Fitting a minibinder to a halobacterial UspA-like protein

An exposed strand on a protein surface poses a double chemical problem. Its backbone needs hydrogen-bond partners, while the nonpolar side chains around it need cover that does not strand nearby charges away from water. The target here, a universal stress protein (UspA-like) from Halobacteria, presented such a strand, with a helix and loops nearby.

Target sequence: MVIVAAVDKSDRAAVVAEESEKLAEKFSDTIHVVHAAKRSTVIDSAFSDDSDVDPSDRPDSRLREEAKKPAEEVANSISVQHEVIGLVGEPAQKIVEYADKKDARYIVVSPRKQSRTGKVLFGSTAQSILLNSTCPVVSSIKPRY

Starting sequence of the 68-residue minibinder: SETYWLDGNRVELSRDPGNAWLVTVTGFDDRGELMMMISQRIEDRREAPATLRKLVRAVKEVFPELFN

A model of the two together, with the target as the first chain:
């Protein structure tokens, strides 16, 4: 089966990758390292270079390639069988849809632990994944040092 | 919402304003530090007992070190 590692550009992505490796090894699953970004964000990154890129010449495959770059960076540290996926659209929605399509065993996220209170803080994307996912969601939390 | 403890794990059943339910199992280490949570959305509260058992079993698989 598939473990969906839902990563963003934050330092929490390493926690997601580490937990996903443990799960994938235990179940003999493949990791899909997934980054999703809004179309507007990806367009700004993909076409901020010089050259006169016509906005109408922006194929979806190019946008997905740009969106997957943060996931590629995280995947460099993964030794377990994995794939790298870029998605374009509303992040939580696209991640949940992807996981459902792949019949994923888990989606993995990593909320922050607030240093003063110990409270768990989910970002808006992670919280939306929790509330909308059809498969179980693993929230991996590391002690802060 | 309903909260109780099972086998060293905190279990929570909460209601989404959109008429769905969220089953959450929280795992703690020997020192009481929060290690992880596993959550699953369900549409029908009658699924909660089976979902709860599934998630408690999953915690044992994900954090075997909590059950030495």
């Amino acid at each position: 089966m598939v473990i969906v590692a839902a990563v963003d550009k934050s330092d929490r992505a390493a926690v997601v990758a580490e937990e996903s490796e443990k799960l994938a090894e235990k179940f003999s699953d493949t990791i899909h390292v997934v980054h999703a970004a809004k179309r507007s964000t990806v367009i700004d990154s993909a076409f901020s270079d010089d050259s006169d890129v016509d906005p109408s010449d922006r194929p979806d495959s190019r946008l997905r390639e740009e969106a997957k770059k943060p996931a590629e960076e995280v995947a460099n540290s993964i030794s377990v069988q994995h794939e790298v996926i870029g998605l374009v659209g509303e992040p939580a929605q696209k991640i949940v849809e992807y996981a459902d399509k792949k019949d994923a065993r888990y989606i993995v996220v990593s909320p922050r632990k607030q240093s003063r209170t110990g409270k768990v803080l989910f970002g808006s994307t992670a919280q939306s994944i929790l509330l909308n996912s059809t498969c179980p969601v693993v929230s991996s939390i590391k002690p802060r040092y | 919402s309903e909260t109780y403890w099972l086998d060293g794990n905190r279990v929570e059943l909460s209601r989404d304003p959109g008429n769905a339910w969220l089953v959450t199992v929280t795992g703690f280490d020997d020192r009481g530090e929060l290690m992880m949570m596993i959550s699953q959305r369900i549409e029908d509260r009658r699924e909660a007992p089976a979902t709860l058992r599934k998630l408690v079993r999953a915690v044992k698989e994900v954090f075997p070190e909590l059950f030495n």

All structures and binding changes came from a model's assessment of each variant's interface, not from measurement.

At the start, the binder's fourth strand paired with the target, with backbone hydrogen bonds joining binder Met35, Met37 and Ser39 to target Ile141, Ser139 and Val137, respectively. The binder's helix lay against target Leu23, Lys26 and Pro136. Each step made substitutions in the parent, meaning the best binder design up to that point.

In step 1, changing leucine 34 to valine and isoleucine 38 to tyrosine weakened predicted binding. In the loop before the pairing strand, Val34 still touched target Val120 and Ile141. On the strand, Tyr38 kept the contact with target Val138 and also reached Tyr106. A shorter loop side chain or a bulky ring may have fitted less well, but the contacts did not explain the decline. The parent was kept.

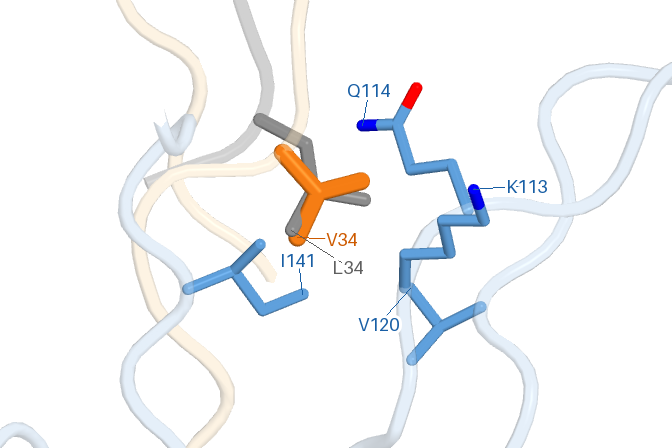
Leucine 34 to valine near target Val120 and Ile141, with the old side chain gray, the new one orange and target residues blue. Here and below, any dashes link polar atoms that lie close in one sampled model; the text counts only contacts that most of the models share.

The thing to know about step 2, methionine 37 to threonine with valine 62 to arginine, is that it left the modelled interaction about the same. Thr37 preserved the strand's backbone bond to target Ser139 but gave up methionine's contacts with Val120 and Phe122. On the binder helix, Arg62 traded contact with target Leu23 for a salt bridge to Glu19 and contact with Lys22. A gain may have offset a loss, or neither substitution may have mattered much. Neither was carried forward.

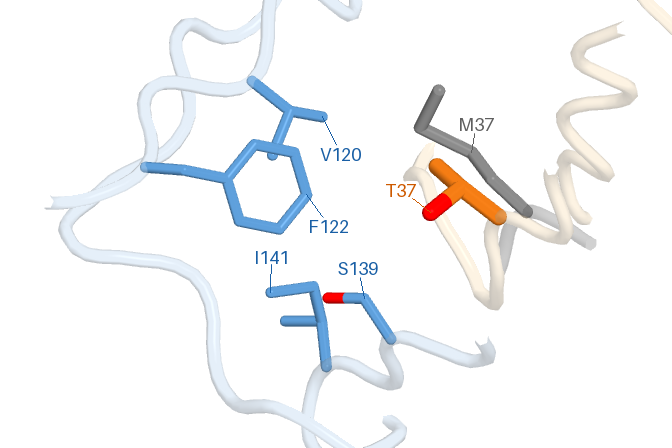
Methionine 37 to threonine, with target Val120, Phe122, Ser139 and Ile141.

The serine 39 to alanine variant in step 3 was predicted to engage the target less strongly than the parent did. The strand's backbone bond to target Val137 survived. Binder Glu33 lost its salt bridge to target Lys113, but that had also happened in step 2 without a net penalty. With no clear explanation in the contacts, the result simply favored keeping serine.

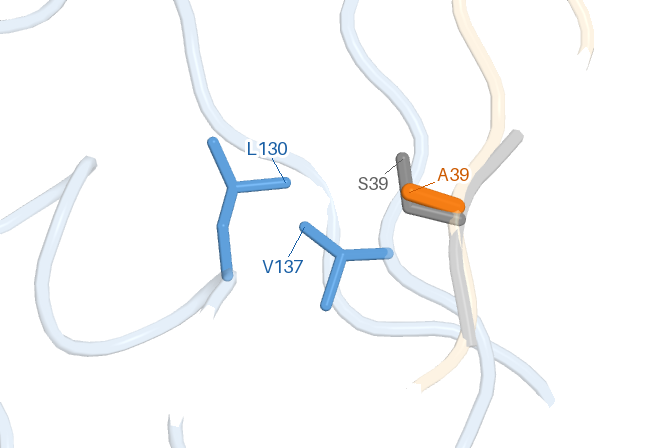
Serine 39 to alanine beside target Leu130 and Val137.

In step 4, changing methionine 35 to arginine and methionine 36 to leucine strengthened predicted binding. Met35 had held target Ile141 through its backbone. Arg35 kept that bond and added a salt bridge to target Glu19 and a hydrogen bond to Ser140, despite sitting near the positive charge of Lys22. Its strand neighbor Leu36, like the methionine before it, only grazed the target. Binder Phe63 also met target Lys22, and binder Glu65 formed a salt bridge with it. Arginine's long, polar reach was a plausible source of the gain, although the substitutions were not tested separately. Both entered the new parent.

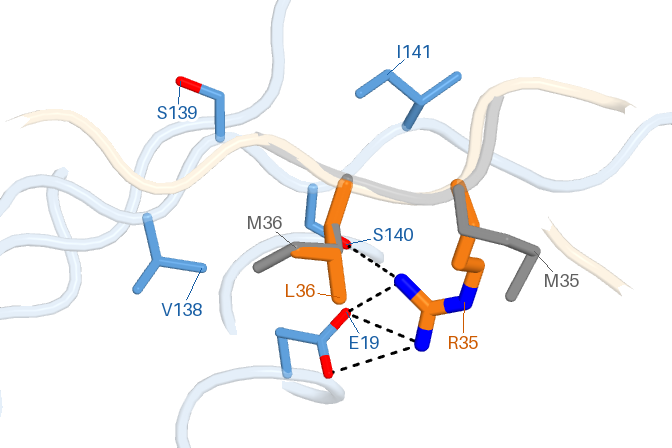
Methionine 35 to arginine and methionine 36 to leucine, with target Glu19 and Val138 through Ile141.

The main point about step 5, glutamate 65 to isoleucine, is that it greatly strengthened the modelled interaction. On the binder helix, Glu65 had paired with the charge of target Lys22. Ile65 instead nestled among target Lys22, Leu23, Lys26 and Phe27. Lysine carries its charge at the end of a hydrocarbon chain, so lysines beside a leucine and a phenylalanine can form a largely nonpolar patch, which isoleucine probably suited better.

The effects extended across the interface. Binder Arg35 lost its bridge to target Glu19, moved clear of Lys22 and gained a further hydrogen bond to the Ile141 backbone. Binder Glu33 left target Lys113 for Arg144 and Tyr145 in the target's tail. This variant became the parent.

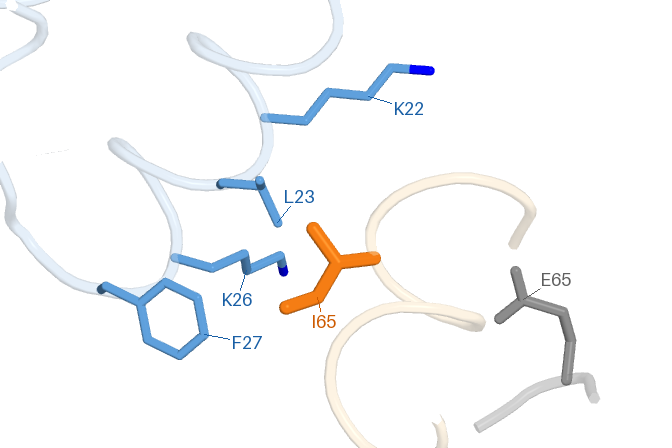
Glutamate 65 to isoleucine, with the old binder laid onto the new pose, near target Lys22, Leu23, Lys26 and Phe27.

The step 6 variant, arginine 35 to tryptophan with valine 62 to tyrosine, was predicted to engage the target far less strongly than the parent did. Trp35 maintained strand pairing but lacked arginine's additional bond to target Ile141 and its contact with Pro143, and binder Glu33 let go of target Arg144. Tyr62 kept valine's contacts with target Leu23 and Tyr106, hydrogen-bonded to the latter and reached Phe27 and Val138. Wider contact at the helix thus did not ensure a better interface, perhaps because the large rings disturbed the fit. Both substitutions were dropped.

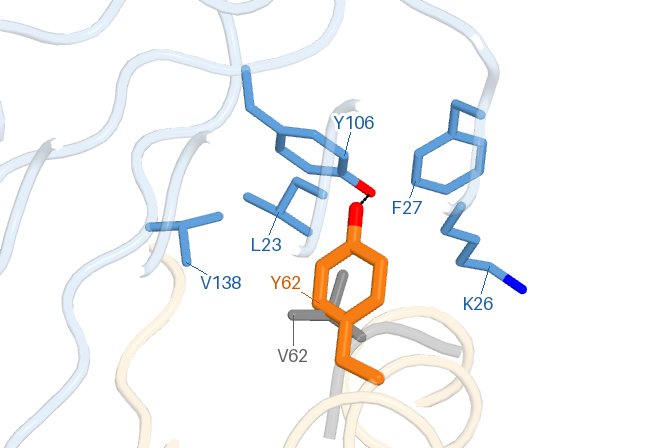
Valine 62 to tyrosine among target Leu23, Phe27, Tyr106 and Val138.

In step 7, changing leucine 34 to phenylalanine and valine 62 to isoleucine left predicted binding essentially unchanged. Phe34 added target Ser140 to the loop's contacts with Val120 and Ile141, while Ile62 touched the same residues as valine. Binder Phe67 gained contact with target Ile141 and Pro143, but binder Arg31 and Glu33 parted from target Tyr145. The larger nonpolar side chains seemed to be accommodated without net benefit, and the parent stayed.

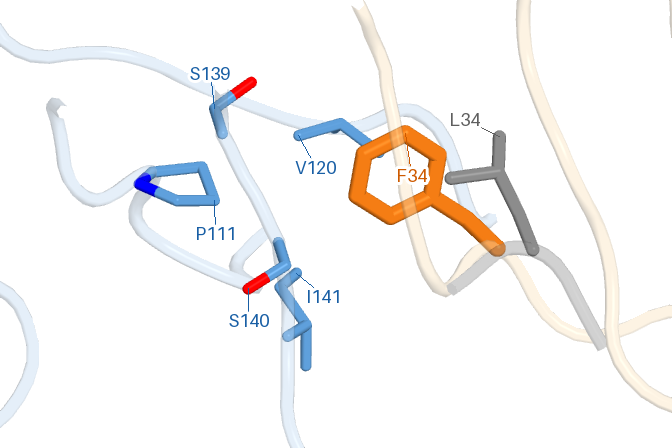
Leucine 34 to phenylalanine near target Val120, Ser140 and Ile141.

What mattered about step 8, aspartate 29 to proline with glutamate 33 to aspartate, was that it greatly weakened the modelled interaction. Both positions lay in the binder loop facing the target's tail. Pro29 lost aspartate's hydrogen bond to target Tyr145. The shorter Asp33 still touched target Pro143 but no longer held Arg144 or Tyr145, and binder Leu34 slipped off target Val120 and Ile141. Proline restricts the backbone and may have reshaped the loop, though its effect could not be separated from that of Asp33. Neither was kept.

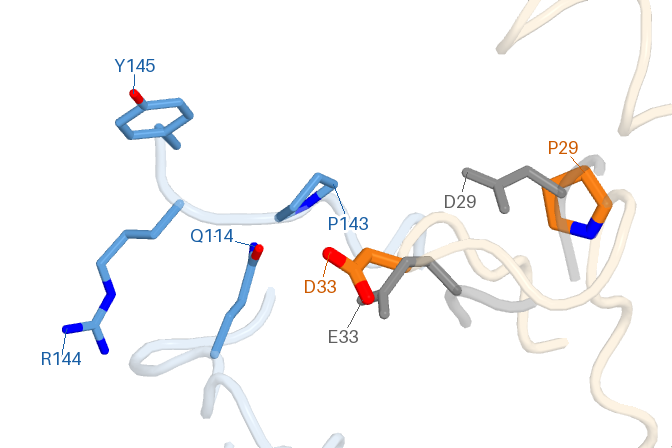
Glutamate 33 to aspartate and aspartate 29 to proline, with target Pro143, Arg144 and Tyr145.

The step 9 variant, arginine 31 to serine with arginine 35 to isoleucine, was expected to engage the target less strongly than the parent did. In the loop, Ser31 gave up arginine's contact with target Tyr145. Ile35 retained only the backbone pairing with target Ile141, having no side-chain donor for an additional hydrogen bond. Binder Glu33 also turned from the target's tail back to Lys113. A looser hold on the tail was a plausible cause, and the parent was retained.

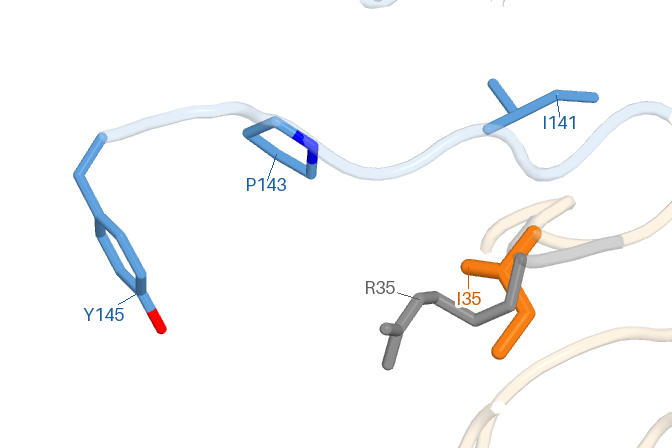
Arginine 35 to isoleucine beside target Ile141, Pro143 and Tyr145.

In step 10, changing arginine 35 to phenylalanine and glutamine 40 to serine sharply weakened predicted binding. Phe35 stayed paired with target Ile141 but lost the additional hydrogen bond and the Pro143 contact. Farther along the strand, Ser40 still bonded to the backbone of target Thr134, but no longer rested against Thr134 and Pro136 as glutamine had. Losses near both ends of the strand may have added up, and the pair was discarded.

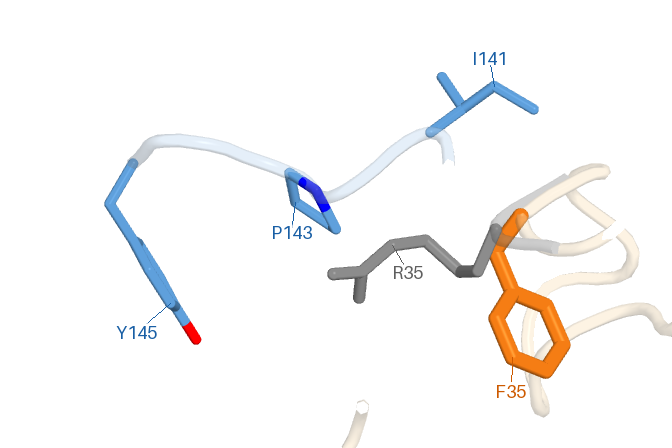
Arginine 35 to phenylalanine beside target Ile141, Pro143 and Tyr145.

The thing to know about step 11, arginine 41 to histidine, is that it made little difference to the modelled interaction. At the end of the strand, His41 reproduced arginine's hydrogen bonds to the backbone of target Leu131 and Ser133, stayed against Leu131 and Asn132, and added contact with Ser133. This suggested that hydrogen bonding and shape mattered more here than a full positive charge. The parent kept Arg41.

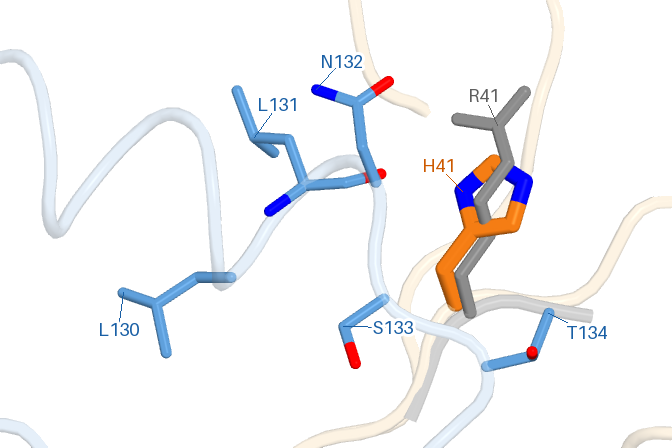
Arginine 41 to histidine, with target Leu130 through Thr134.

The step 12 variant, glutamate 33 to glutamine with glutamate 61 to aspartate, was predicted to engage the target about as strongly as the parent did. Neutral Gln33 lost the salt bridge and hydrogen bond to target Arg144 and only brushed Pro143 and Tyr145. On the helix, the shorter Asp61 fell away from target Phe27. These contacts apparently contributed little, as is common for those exposed to water. The parent was unchanged.

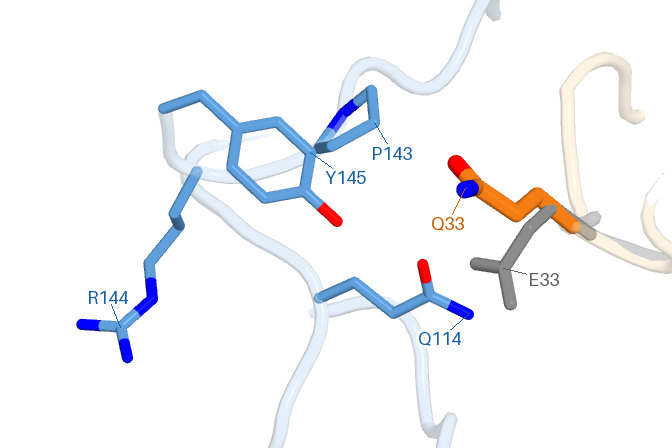
Glutamate 33 to glutamine near target Pro143, Arg144 and Tyr145.

In step 13, changing leucine 36 to isoleucine left predicted binding about where it was. Both isomers made only glancing contact with target Val138, Ser139 and Ile141, so moving the side chain's branch point probably altered little at this strand position. Leu36 remained.

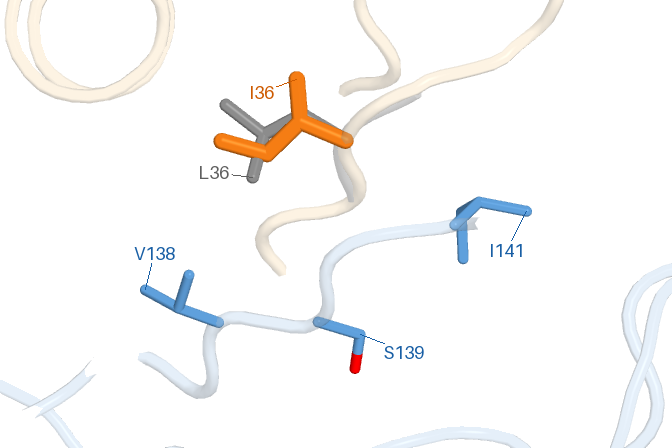
Leucine 36 to isoleucine, with target Val138, Ser139 and Ile141.

The point to take from step 14, glutamate 33 to phenylalanine, is that it left the modelled interaction much as before. The ring lay against target Pro143 and Tyr145 but made none of glutamate's bonds to Arg144. Together with step 12, this implied that the loop's salt bridge was dispensable, and that its loss alone was unlikely to explain the earlier declines. The substitution was not adopted.

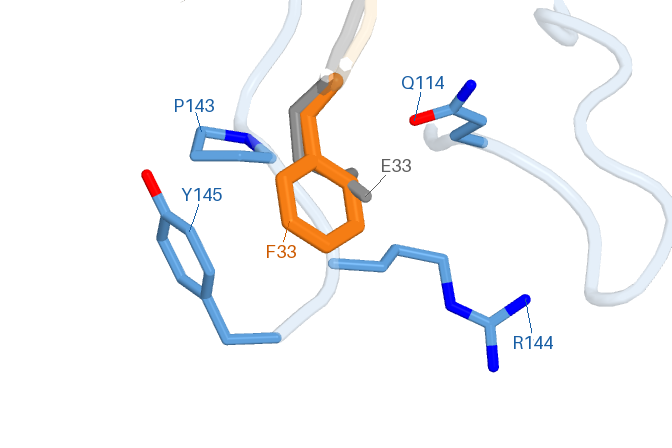
Glutamate 33 to phenylalanine near target Pro143, Arg144 and Tyr145.

The serine 39 to methionine variant in step 15 was expected to engage the target about as strongly as the parent did. Met39 kept the strand's backbone bond to target Val137 and reached Leu130, while binder Leu34 lost contact with target Val120. Since methionine also lacks a hydroxyl, the loss of that group could not by itself account for alanine's result in step 3. Ser39 stayed.

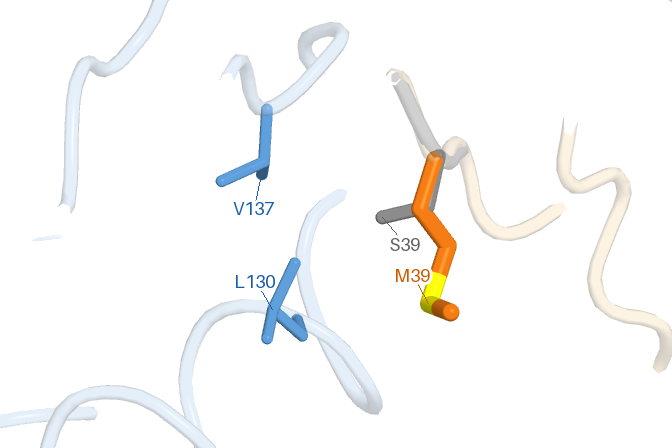
Serine 39 to methionine beside target Leu130 and Val137.

In step 16, changing glutamate 61 to leucine left predicted binding roughly unchanged. Leu61 leaned on target Phe27 just as glutamate had. Unlike the similar exchange one helical turn away at position 65, it reached no new target residues, which may explain the lack of benefit. It was not carried forward.

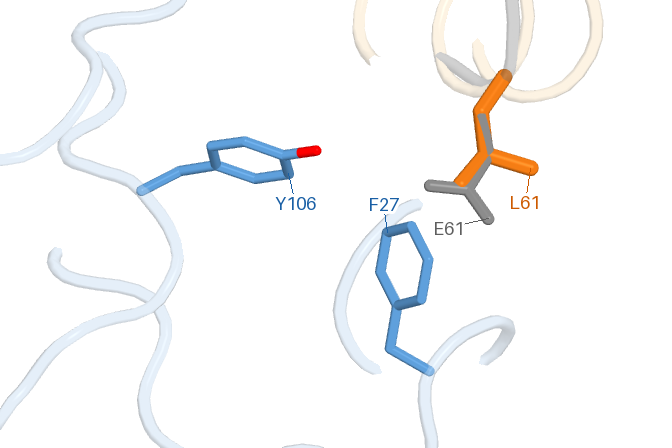
Glutamate 61 to leucine, with target Phe27 and Tyr106.

The best design overall was the parent from step 5, carrying methionine 35 to arginine, methionine 36 to leucine and glutamate 65 to isoleucine. Its predicted binding was far stronger than that of the starting design, and its interface was modelled with confidence.

Final sequence: SETYWLDGNRVELSRDPGNAWLVTVTGFDDRGELRLMISQRIEDRREAPATLRKLVRAVKEVFPILFN

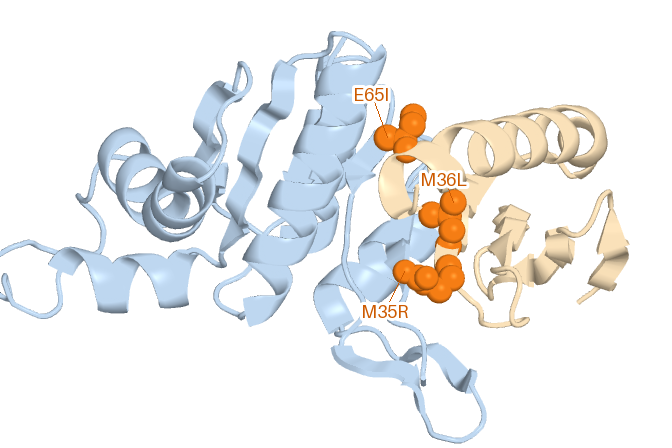
The whole final complex, with the target pale blue, the binder pale orange and the side chains that differ from the start as orange spheres.

The predictions favored a binder whose strand, from position 35 to 41, paired with the target's backbone, with nonpolar Leu34, Ile38 and Leu55 covering the adjoining surface. The clearest side-chain preference was for isoleucine over glutamate at binder position 65, against target Leu23, Phe27 and the neighboring lysines. At binder position 35 they favored arginine, a long hydrogen-bond donor that reached target Ile141 and Pro143. Every variant that replaced it with an aromatic or aliphatic residue fared worse, although each carried a second substitution.

Binder positions 36, 41 and 61 accepted the alternatives tried, position 33 accepted glutamine or phenylalanine, and position 39 accepted methionine. The predictions argued against alanine at 39 and against the pairs Val34 with Tyr38 and Pro29 with Asp33. They also gave reason for caution with Ser31, Ser40 and Tyr62, each seen only alongside the loss of Arg35. Overall, they favored covering the nonpolar patch on the target's helix while preserving the strand pairing and the hold near its tail.